Side-Chain Changes in a Nanobody Against a Patescibacteria Translation Elongation Factor-Like Protein

The target is translation elongation factor-like protein from Patescibacteria group, with this sequence: MLEIKDRKMTYQKVGKVVHFFDKILVAVIEATDGAIKVGDMVRIGEEGTGVEQKVESMQVEHAQVDGVAKGKEAALKVTAAVKTGDVVYKVKE
The starting nanobody, numbered like the target sequentially along the chain shown, is: QVQLVESGGGLVQPGGSLRLSCAASGSLSSFNYVGWYRQAPGEQRESVASMDSDGDTKYADSVKGRFTISRDNAKNTVALQMNSLKPEDTAVYYCHAVWSRGRAFGLYWGQGTQVTVSS
Both the structures and the binding outcomes described here are computed from modeled complexes of the two proteins, and none has been measured.

The first mutant changes Asp52 to Gly in CDR2 and Ser100 to Gly in CDR3 of the binder. Computed binding stays level, so the starting design remains the incumbent. There, Asp52 forms a salt bridge with target Lys23, while Ser100 packs against target Ile24 and hydrogen-bonds to target Lys77. Glycine has no side chain to replace these contacts, and neither new residue is placed reliably. The contacts therefore do not explain why the prediction holds steady.

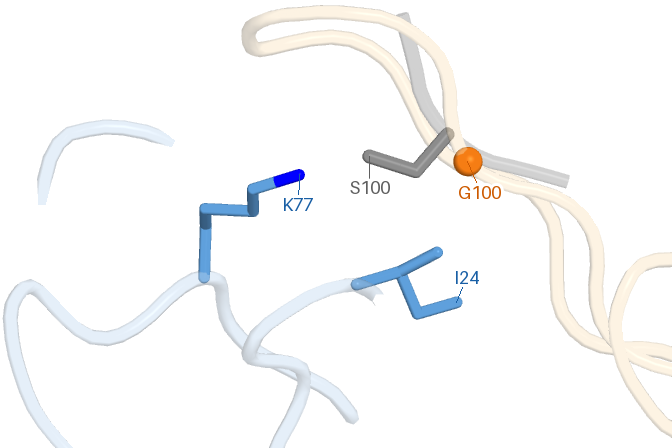
Ser100 to Gly in the binder, with the old side chain in gray, the new residue in orange and target residues Ile24 and Lys77 in blue. Only one of the repeated predictions is pictured each time, with dashes for its possible hydrogen bonds; only those that persist from model to model count as bonds in the text.

The next mutant makes a single change, Asp52 to Tyr in CDR2. It is predicted to bind about as well as the incumbent, which stays in place. The salt bridge from Asp52 to target Lys23 disappears, but Tyr52 packs on the same lysine and its side chain hydrogen-bonds to target Asp22. A plausible reading is that the aromatic ring and its hydroxyl make up for the lost charge.

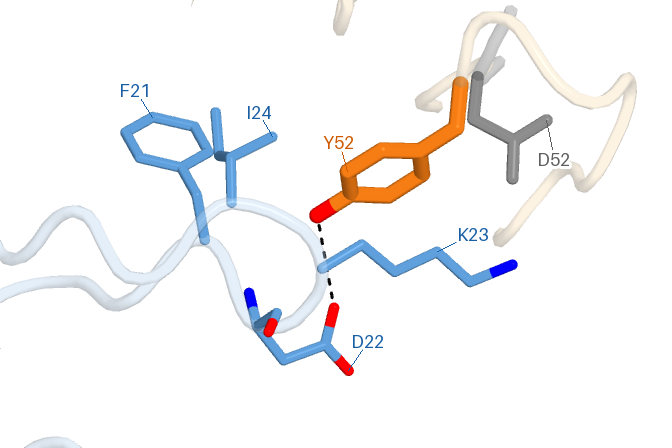
Asp52 to Tyr in the binder, with target residues Phe21, Asp22, Lys23 and Ile24.

Asp52 to Tyr returns in another mutant, now joined by Ser100 to Gln in CDR3. This pair is expected to be a weaker binder than the incumbent. Neither new side chain has a dependable modeled position. Since Tyr52 alone leaves the prediction level, suspicion falls on Gln100, perhaps because its longer polar side chain fits less easily beside target Ile24 and Lys77 than the small serine does.

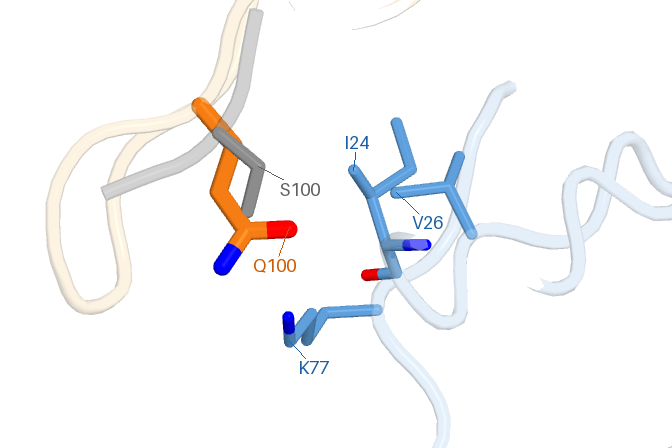
Ser100 to Gln in the binder, with target residues Ile24, Val26 and Lys77.

In the following mutant, Asp52 becomes Asn in CDR2 and Tyr108 becomes Leu at the end of CDR3. The combination is computed to be unfavorable, and the incumbent stands. Asp52 has its salt bridge with target Lys23, and Tyr108 packs on target His62; the model settles on no clear position for either replacement. Asparagine is neutral and leucine is not aromatic, so either loss could contribute, and the two cannot be separated.

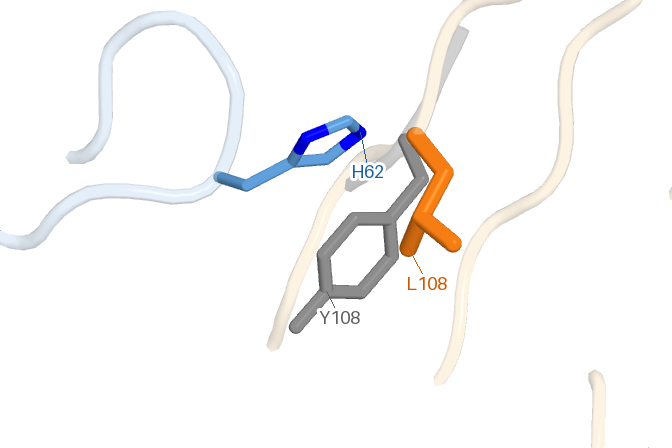
Tyr108 to Leu in the binder, with target residue His62.

Two tyrosines come next: Asp56 to Tyr in CDR2 and Phe105 to Tyr in CDR3. Computed binding goes down, leaving the incumbent unchanged. Asp56 pairs with target Lys23. Phe105 lies across target Val26, Ser57, Met58, Gln59, Ala75, Leu76 and Lys77, while its backbone hydrogen-bonds to Gln59 and Gln64. Neither tyrosine is confidently placed. The added hydroxyl at 105 may suit this largely nonpolar patch poorly, but the loss of charge at 56 is an equally open explanation.

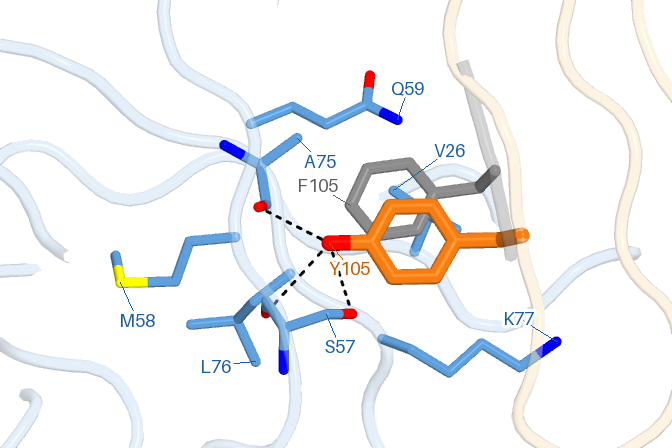
Phe105 to Tyr in the binder, with target residues Val26, Ser57, Met58, Gln59, Ala75, Leu76 and Lys77.

Another mutant changes Tyr33 to Asn in CDR1 and Gly106 to His in CDR3. It is predicted to bind worse than the incumbent, which is kept. Tyr33 packs on target Phe21 and Lys23 and hydrogen-bonds to target Asp22, whereas Gly106 only just reaches target Gln59. The modeled positions of Asn33 and His106 are uncertain. Asparagine offers much less surface for packing than tyrosine, which may matter, though the bulk added at 106 cannot be excluded.

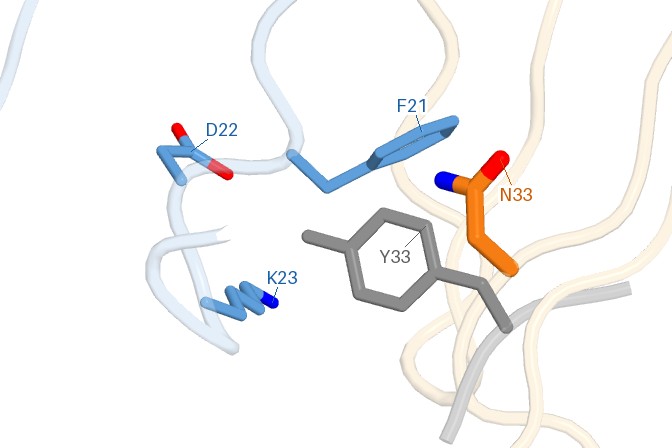
Tyr33 to Asn in the binder, with target residues Phe21, Asp22 and Lys23.

Both changes in the next mutant fall in CDR3: Ala104 to Arg and Phe105 to His. The result is expected to be a weaker binder, and the incumbent holds. Ala104 makes only marginal contact with target Lys77, while Phe105 covers the broad patch already described. Neither new side chain is modeled with confidence. Arginine brings a positive charge close to a lysine, and histidine is more polar than phenylalanine; the contacts do not say which matters more.

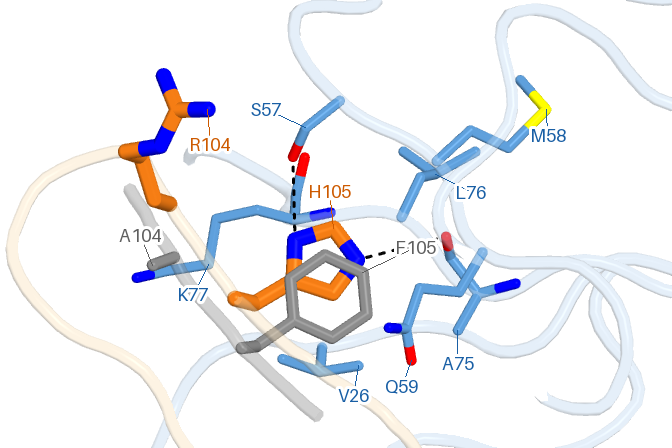
Ala104 to Arg and Phe105 to His in the binder, with target residues Val26, Ser57, Met58, Gln59, Ala75, Leu76 and Lys77.

A further pair is Tyr33 to Asp in CDR1 and Val98 to Leu in CDR3. This mutant is computed to be favorable and becomes the incumbent, so Asp33 and Leu98 are carried forward. Asp33 gives up tyrosine's contacts with target Phe21 and Asp22 but still packs on Lys23, whose positive charge may suit it. Leu98 keeps valine's packing on Phe21 and Ile24. Elsewhere, binder Arg45 gains contact with target His19 as Tyr37 loses it. The pair shares the credit.

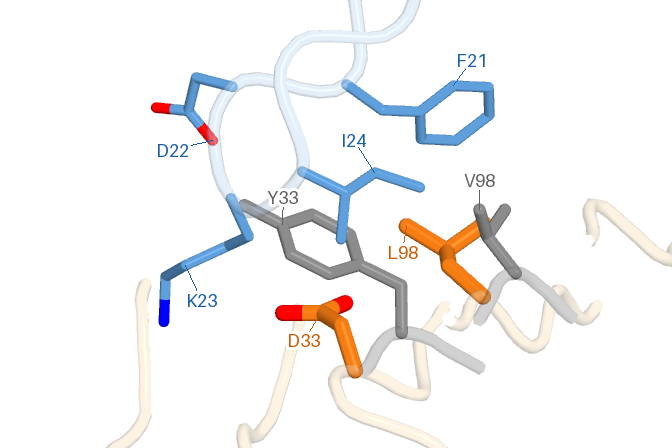
Tyr33 to Asp and Val98 to Leu in the binder, with target residues Phe21, Asp22, Lys23 and Ile24.

Against this incumbent, a mutant combines Phe105 to Leu with Leu107 to His, both in CDR3. Computed binding goes down by a large margin, and neither change is kept. Phe105 still covers most of its target patch, and Leu107 packs on target Phe21 while its backbone hydrogen-bonds to Gln59 and His62. The replacements have no trustworthy placement. Together they remove an aromatic ring and put a polar side chain where a nonpolar one sat, which probably weakens the packing.

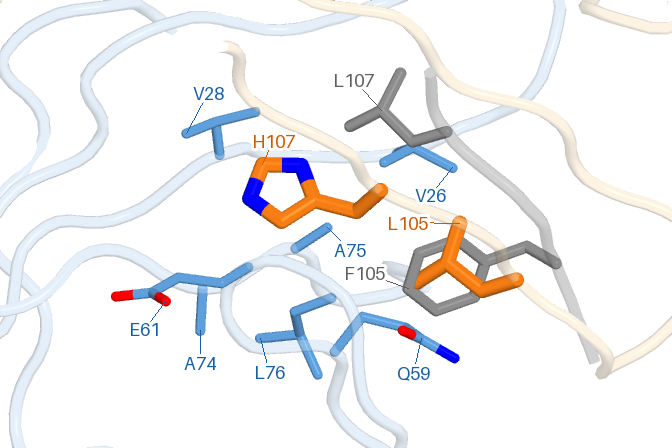
Phe105 to Leu and Leu107 to His in the binder, with target residues Val26, Val28, Gln59, Glu61, Ala74, Ala75 and Leu76.

The next mutant has one change, Gly102 to Ala in CDR3. It is predicted to bind worse, so glycine stays in the incumbent. The backbone of Gly102 hydrogen-bonds to target Lys77, and the model is unsure where Ala102 goes. Because nothing else changes, the drop belongs to this position: even one added methyl group may restrict the backbone there.

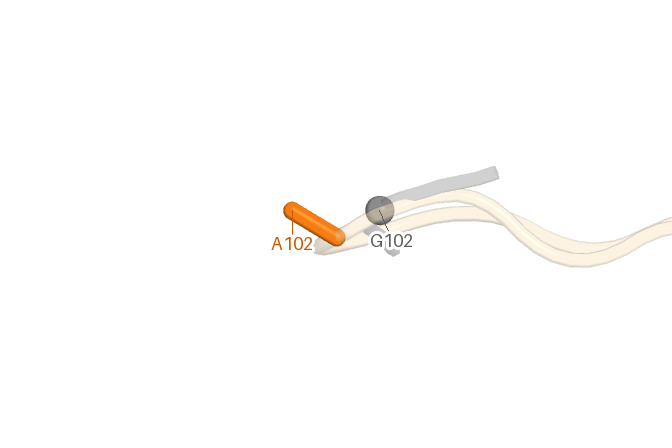
Gly102 to Ala in the binder, with no target residue close enough to be drawn.

Arg103 to Lys and Tyr108 to Asn, both in CDR3, make up the following mutant. It is expected to be a stronger binder, and both changes enter the incumbent. Lys103 preserves arginine's packing and salt bridge with target Glu56, as well as the backbone hydrogen bond to Ser57. Asn108, like the tyrosine before it in this incumbent, makes only slight contact with target His62. The positive charge at 103 is evidently retained, but the contacts do not account for the gain.

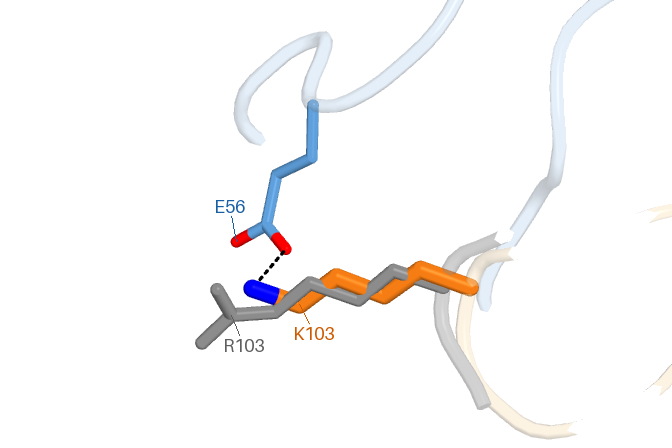
Arg103 to Lys in the binder, with target residue Glu56.

Next, Asp33 becomes Glu in CDR1 and Leu107 becomes Trp in CDR3. This mutant is computed to be unfavorable, and the incumbent remains. Glu33 repeats aspartate's contacts, packing on target Lys23 while sitting near the like-charged Asp22. Trp107 reaches more of the target, touching Phe21, Val26, Val28, His62 and Ala75, yet loses leucine's backbone hydrogen bond to His62. Binder Arg45 also loses its salt bridge with target Glu73. Tryptophan's size may disturb the surrounding fit, although Glu33 shares the test.

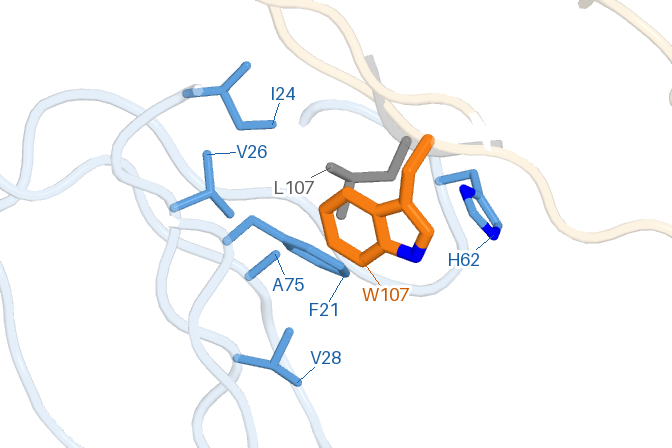
Leu107 to Trp in the binder, with target residues Phe21, Ile24, Val26, Val28, His62 and Ala75.

Asp52 to Tyr is now tried alone on the current incumbent. Computed binding goes up, and Tyr52 is carried forward. Asp52's salt bridge with target Lys23 gives way to packing by the tyrosine on that lysine, while binder Asp54 and Asp56 both form salt bridges with it. The ring may thus cover Lys23 while neighboring aspartates supply the negative charge. Why the same change made no difference in the starting design is not clear from the contacts.

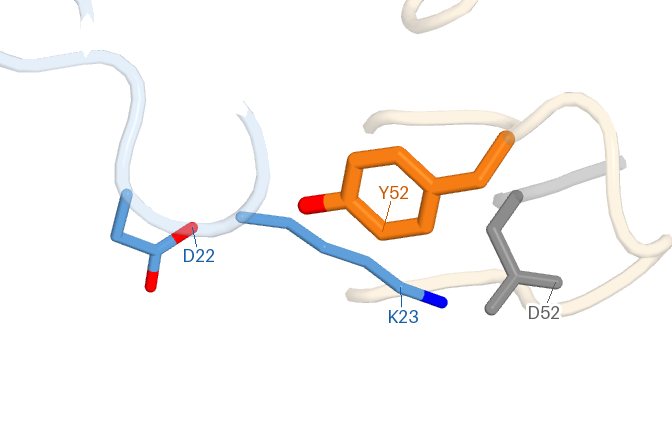
Asp52 to Tyr in the binder, with target residues Asp22 and Lys23.

Another mutant pairs Tyr52 to His in CDR2 with Leu107 to Arg in CDR3. It is predicted to bind far worse than the incumbent, which keeps Tyr52 and Leu107. Tyr52 packs on target Lys23; Leu107 packs on target Phe21, and its backbone hydrogen-bonds to Gln59. Neither new side chain has a settled position. A charged arginine is likely a poor replacement for leucine beside phenylalanine, but the change at 52 may add to the loss.

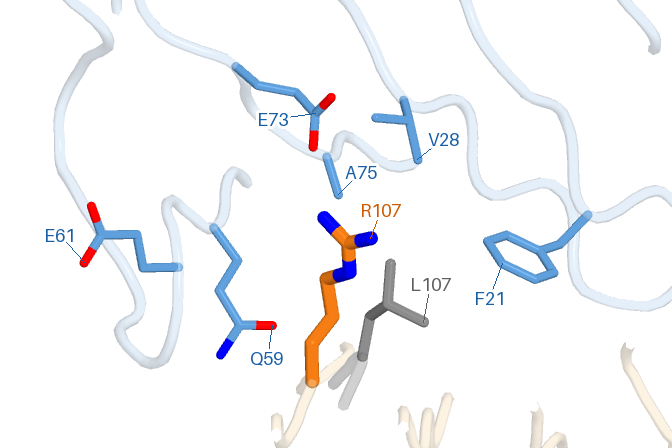
Leu107 to Arg in the binder, with target residues Phe21, Val28, Gln59, Glu61, Glu73 and Ala75.

Leu107 to Pro follows as a single change. It is expected to be a much weaker binder, and leucine is retained. Pro107 packs on target Gln59 and Ala75 but loses both the packing on Phe21 and the backbone hydrogen bond to Gln59. Proline's rigid ring and its backbone's reduced capacity for hydrogen bonding offer a likely reason, and here the large drop can be assigned to position 107.

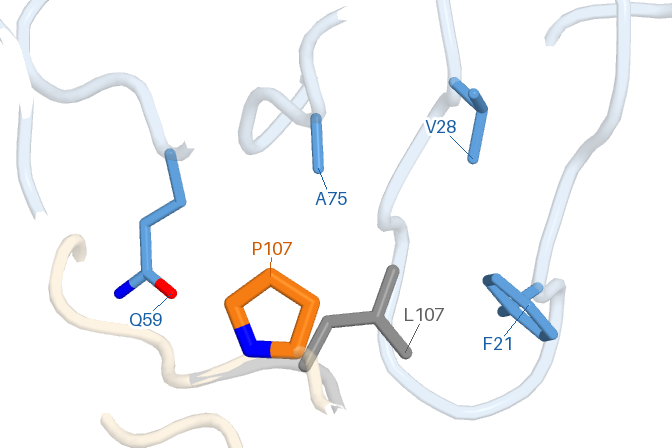
Leu107 to Pro in the binder, with target residues Phe21, Val28, Gln59 and Ala75.

The next mutant changes Tyr52 to Val in CDR2 and Gly102 to Glu in CDR3. Computed binding falls sharply, and the incumbent is unchanged. Val52 still packs on target Lys23, but binder Lys58 now lies near that like-charged residue, and Asp54 loses its salt bridge with it. Glu102 hardly meets target Lys77 and lacks glycine's backbone hydrogen bond. The extra bulk at 102 may be costly, as the alanine result suggests, though valine's share is unresolved.

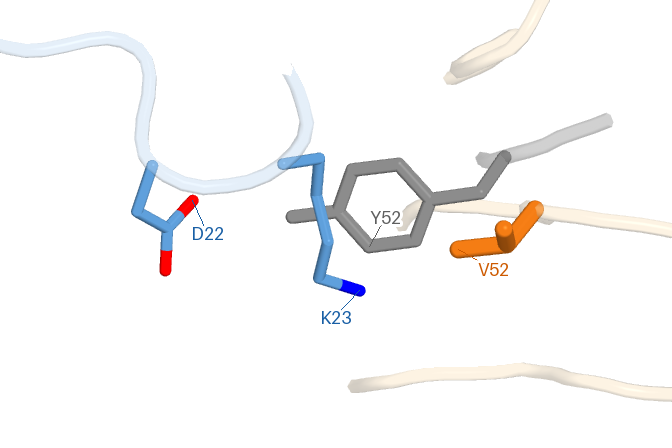
Tyr52 to Val in the binder, with target residues Asp22 and Lys23.

Leu98 to Phe and Gly106 to Ser are then combined in CDR3. The mutant is predicted to bind far worse, so the incumbent keeps leucine and glycine. Phe98 packs on target Phe21 and Ile24 but no longer on Val26, while Ser106 stays at the edge of target Gln59, much as glycine does. Elsewhere, binder Asp56 loses its salt bridge with target Lys23. Phenylalanine may be too large for this site, but serine's effect is not isolated.

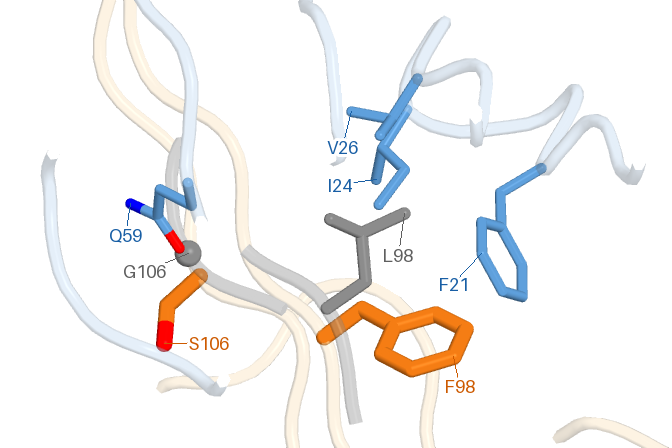
Leu98 to Phe and Gly106 to Ser in the binder, with target residues Phe21, Ile24, Val26 and Gln59.

A mutant with Ala104 to Ser and Asn108 to Tyr, again in CDR3, is computed to be highly favorable. It replaces the incumbent, with both changes carried forward. Ser104 comes only marginally near target Ser57, whereas Tyr108 packs on target His62, which Asn108 scarcely met. Restored aromatic contact is a reasonable explanation, but the two changes arrive together and the serine may contribute.

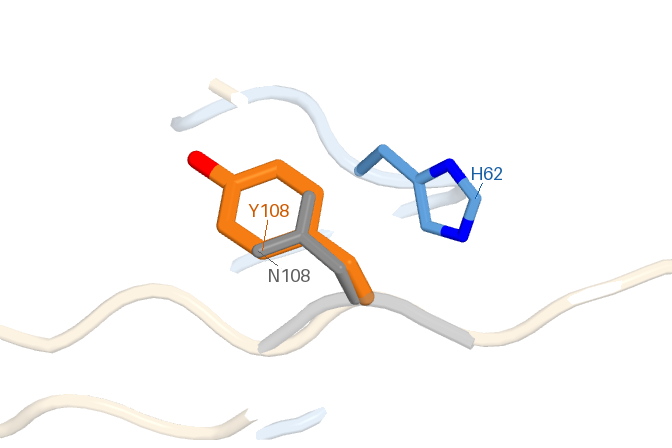
Asn108 to Tyr in the binder, with target residue His62.

This last mutant is the overall best, and it is predicted to bind far better than the starting design. It differs from that design by Asp33, Tyr52, Leu98, Lys103 and Ser104; position 108 is tyrosine again. Its sequence is: QVQLVESGGGLVQPGGSLRLSCAASGSLSSFNDVGWYRQAPGEQRESVASMYSDGDTKYADSVKGRFTISRDNAKNTVALQMNSLKPEDTAVYYCHALWSRGKSFGLYWGQGTQVTVSS

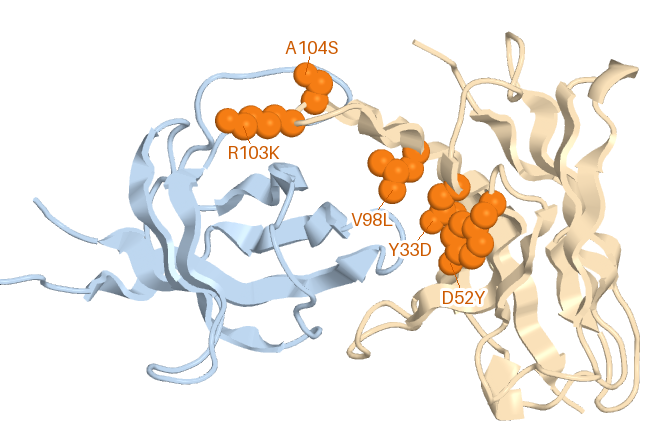
The whole final complex, with the target in pale blue, the binder in pale orange and the side chains that differ from the start shown as orange spheres.

Overall, the predictions favor a binder whose CDR3 places nonpolar side chains against the target's strands. Phe105 covers Val26, Ala75 and Leu76, along with nearby loop residues, and every replacement tried there accompanies a loss, though never alone. Leu107 meets Phe21; proline is clearly unfavorable there, and histidine, arginine and tryptophan appear only in weaker pairs. Leu98 suits Phe21, Ile24 and Val26, while the larger phenylalanine is best avoided, with some doubt because Gly106 changed too. Gly102 should stay glycine, since even alanine lowers the prediction.

Around target Lys23, the predictions favor Tyr52 for packing, with Asp54 and Asp56 for charge, although the benefit of Tyr52 depends on the rest of the design. Asp33 also appears in the best design, but its own effect is not isolated. A positive side chain at 103 suits target Glu56, as Arg45 suits Glu73 and Lys58 suits Asp22. Ser100 can hydrogen-bond to Lys77, and glutamine looks like a poor substitute. Tyr108 offers aromatic packing on His62, but asparagine there also occurs in an improved pair, so that preference remains tentative.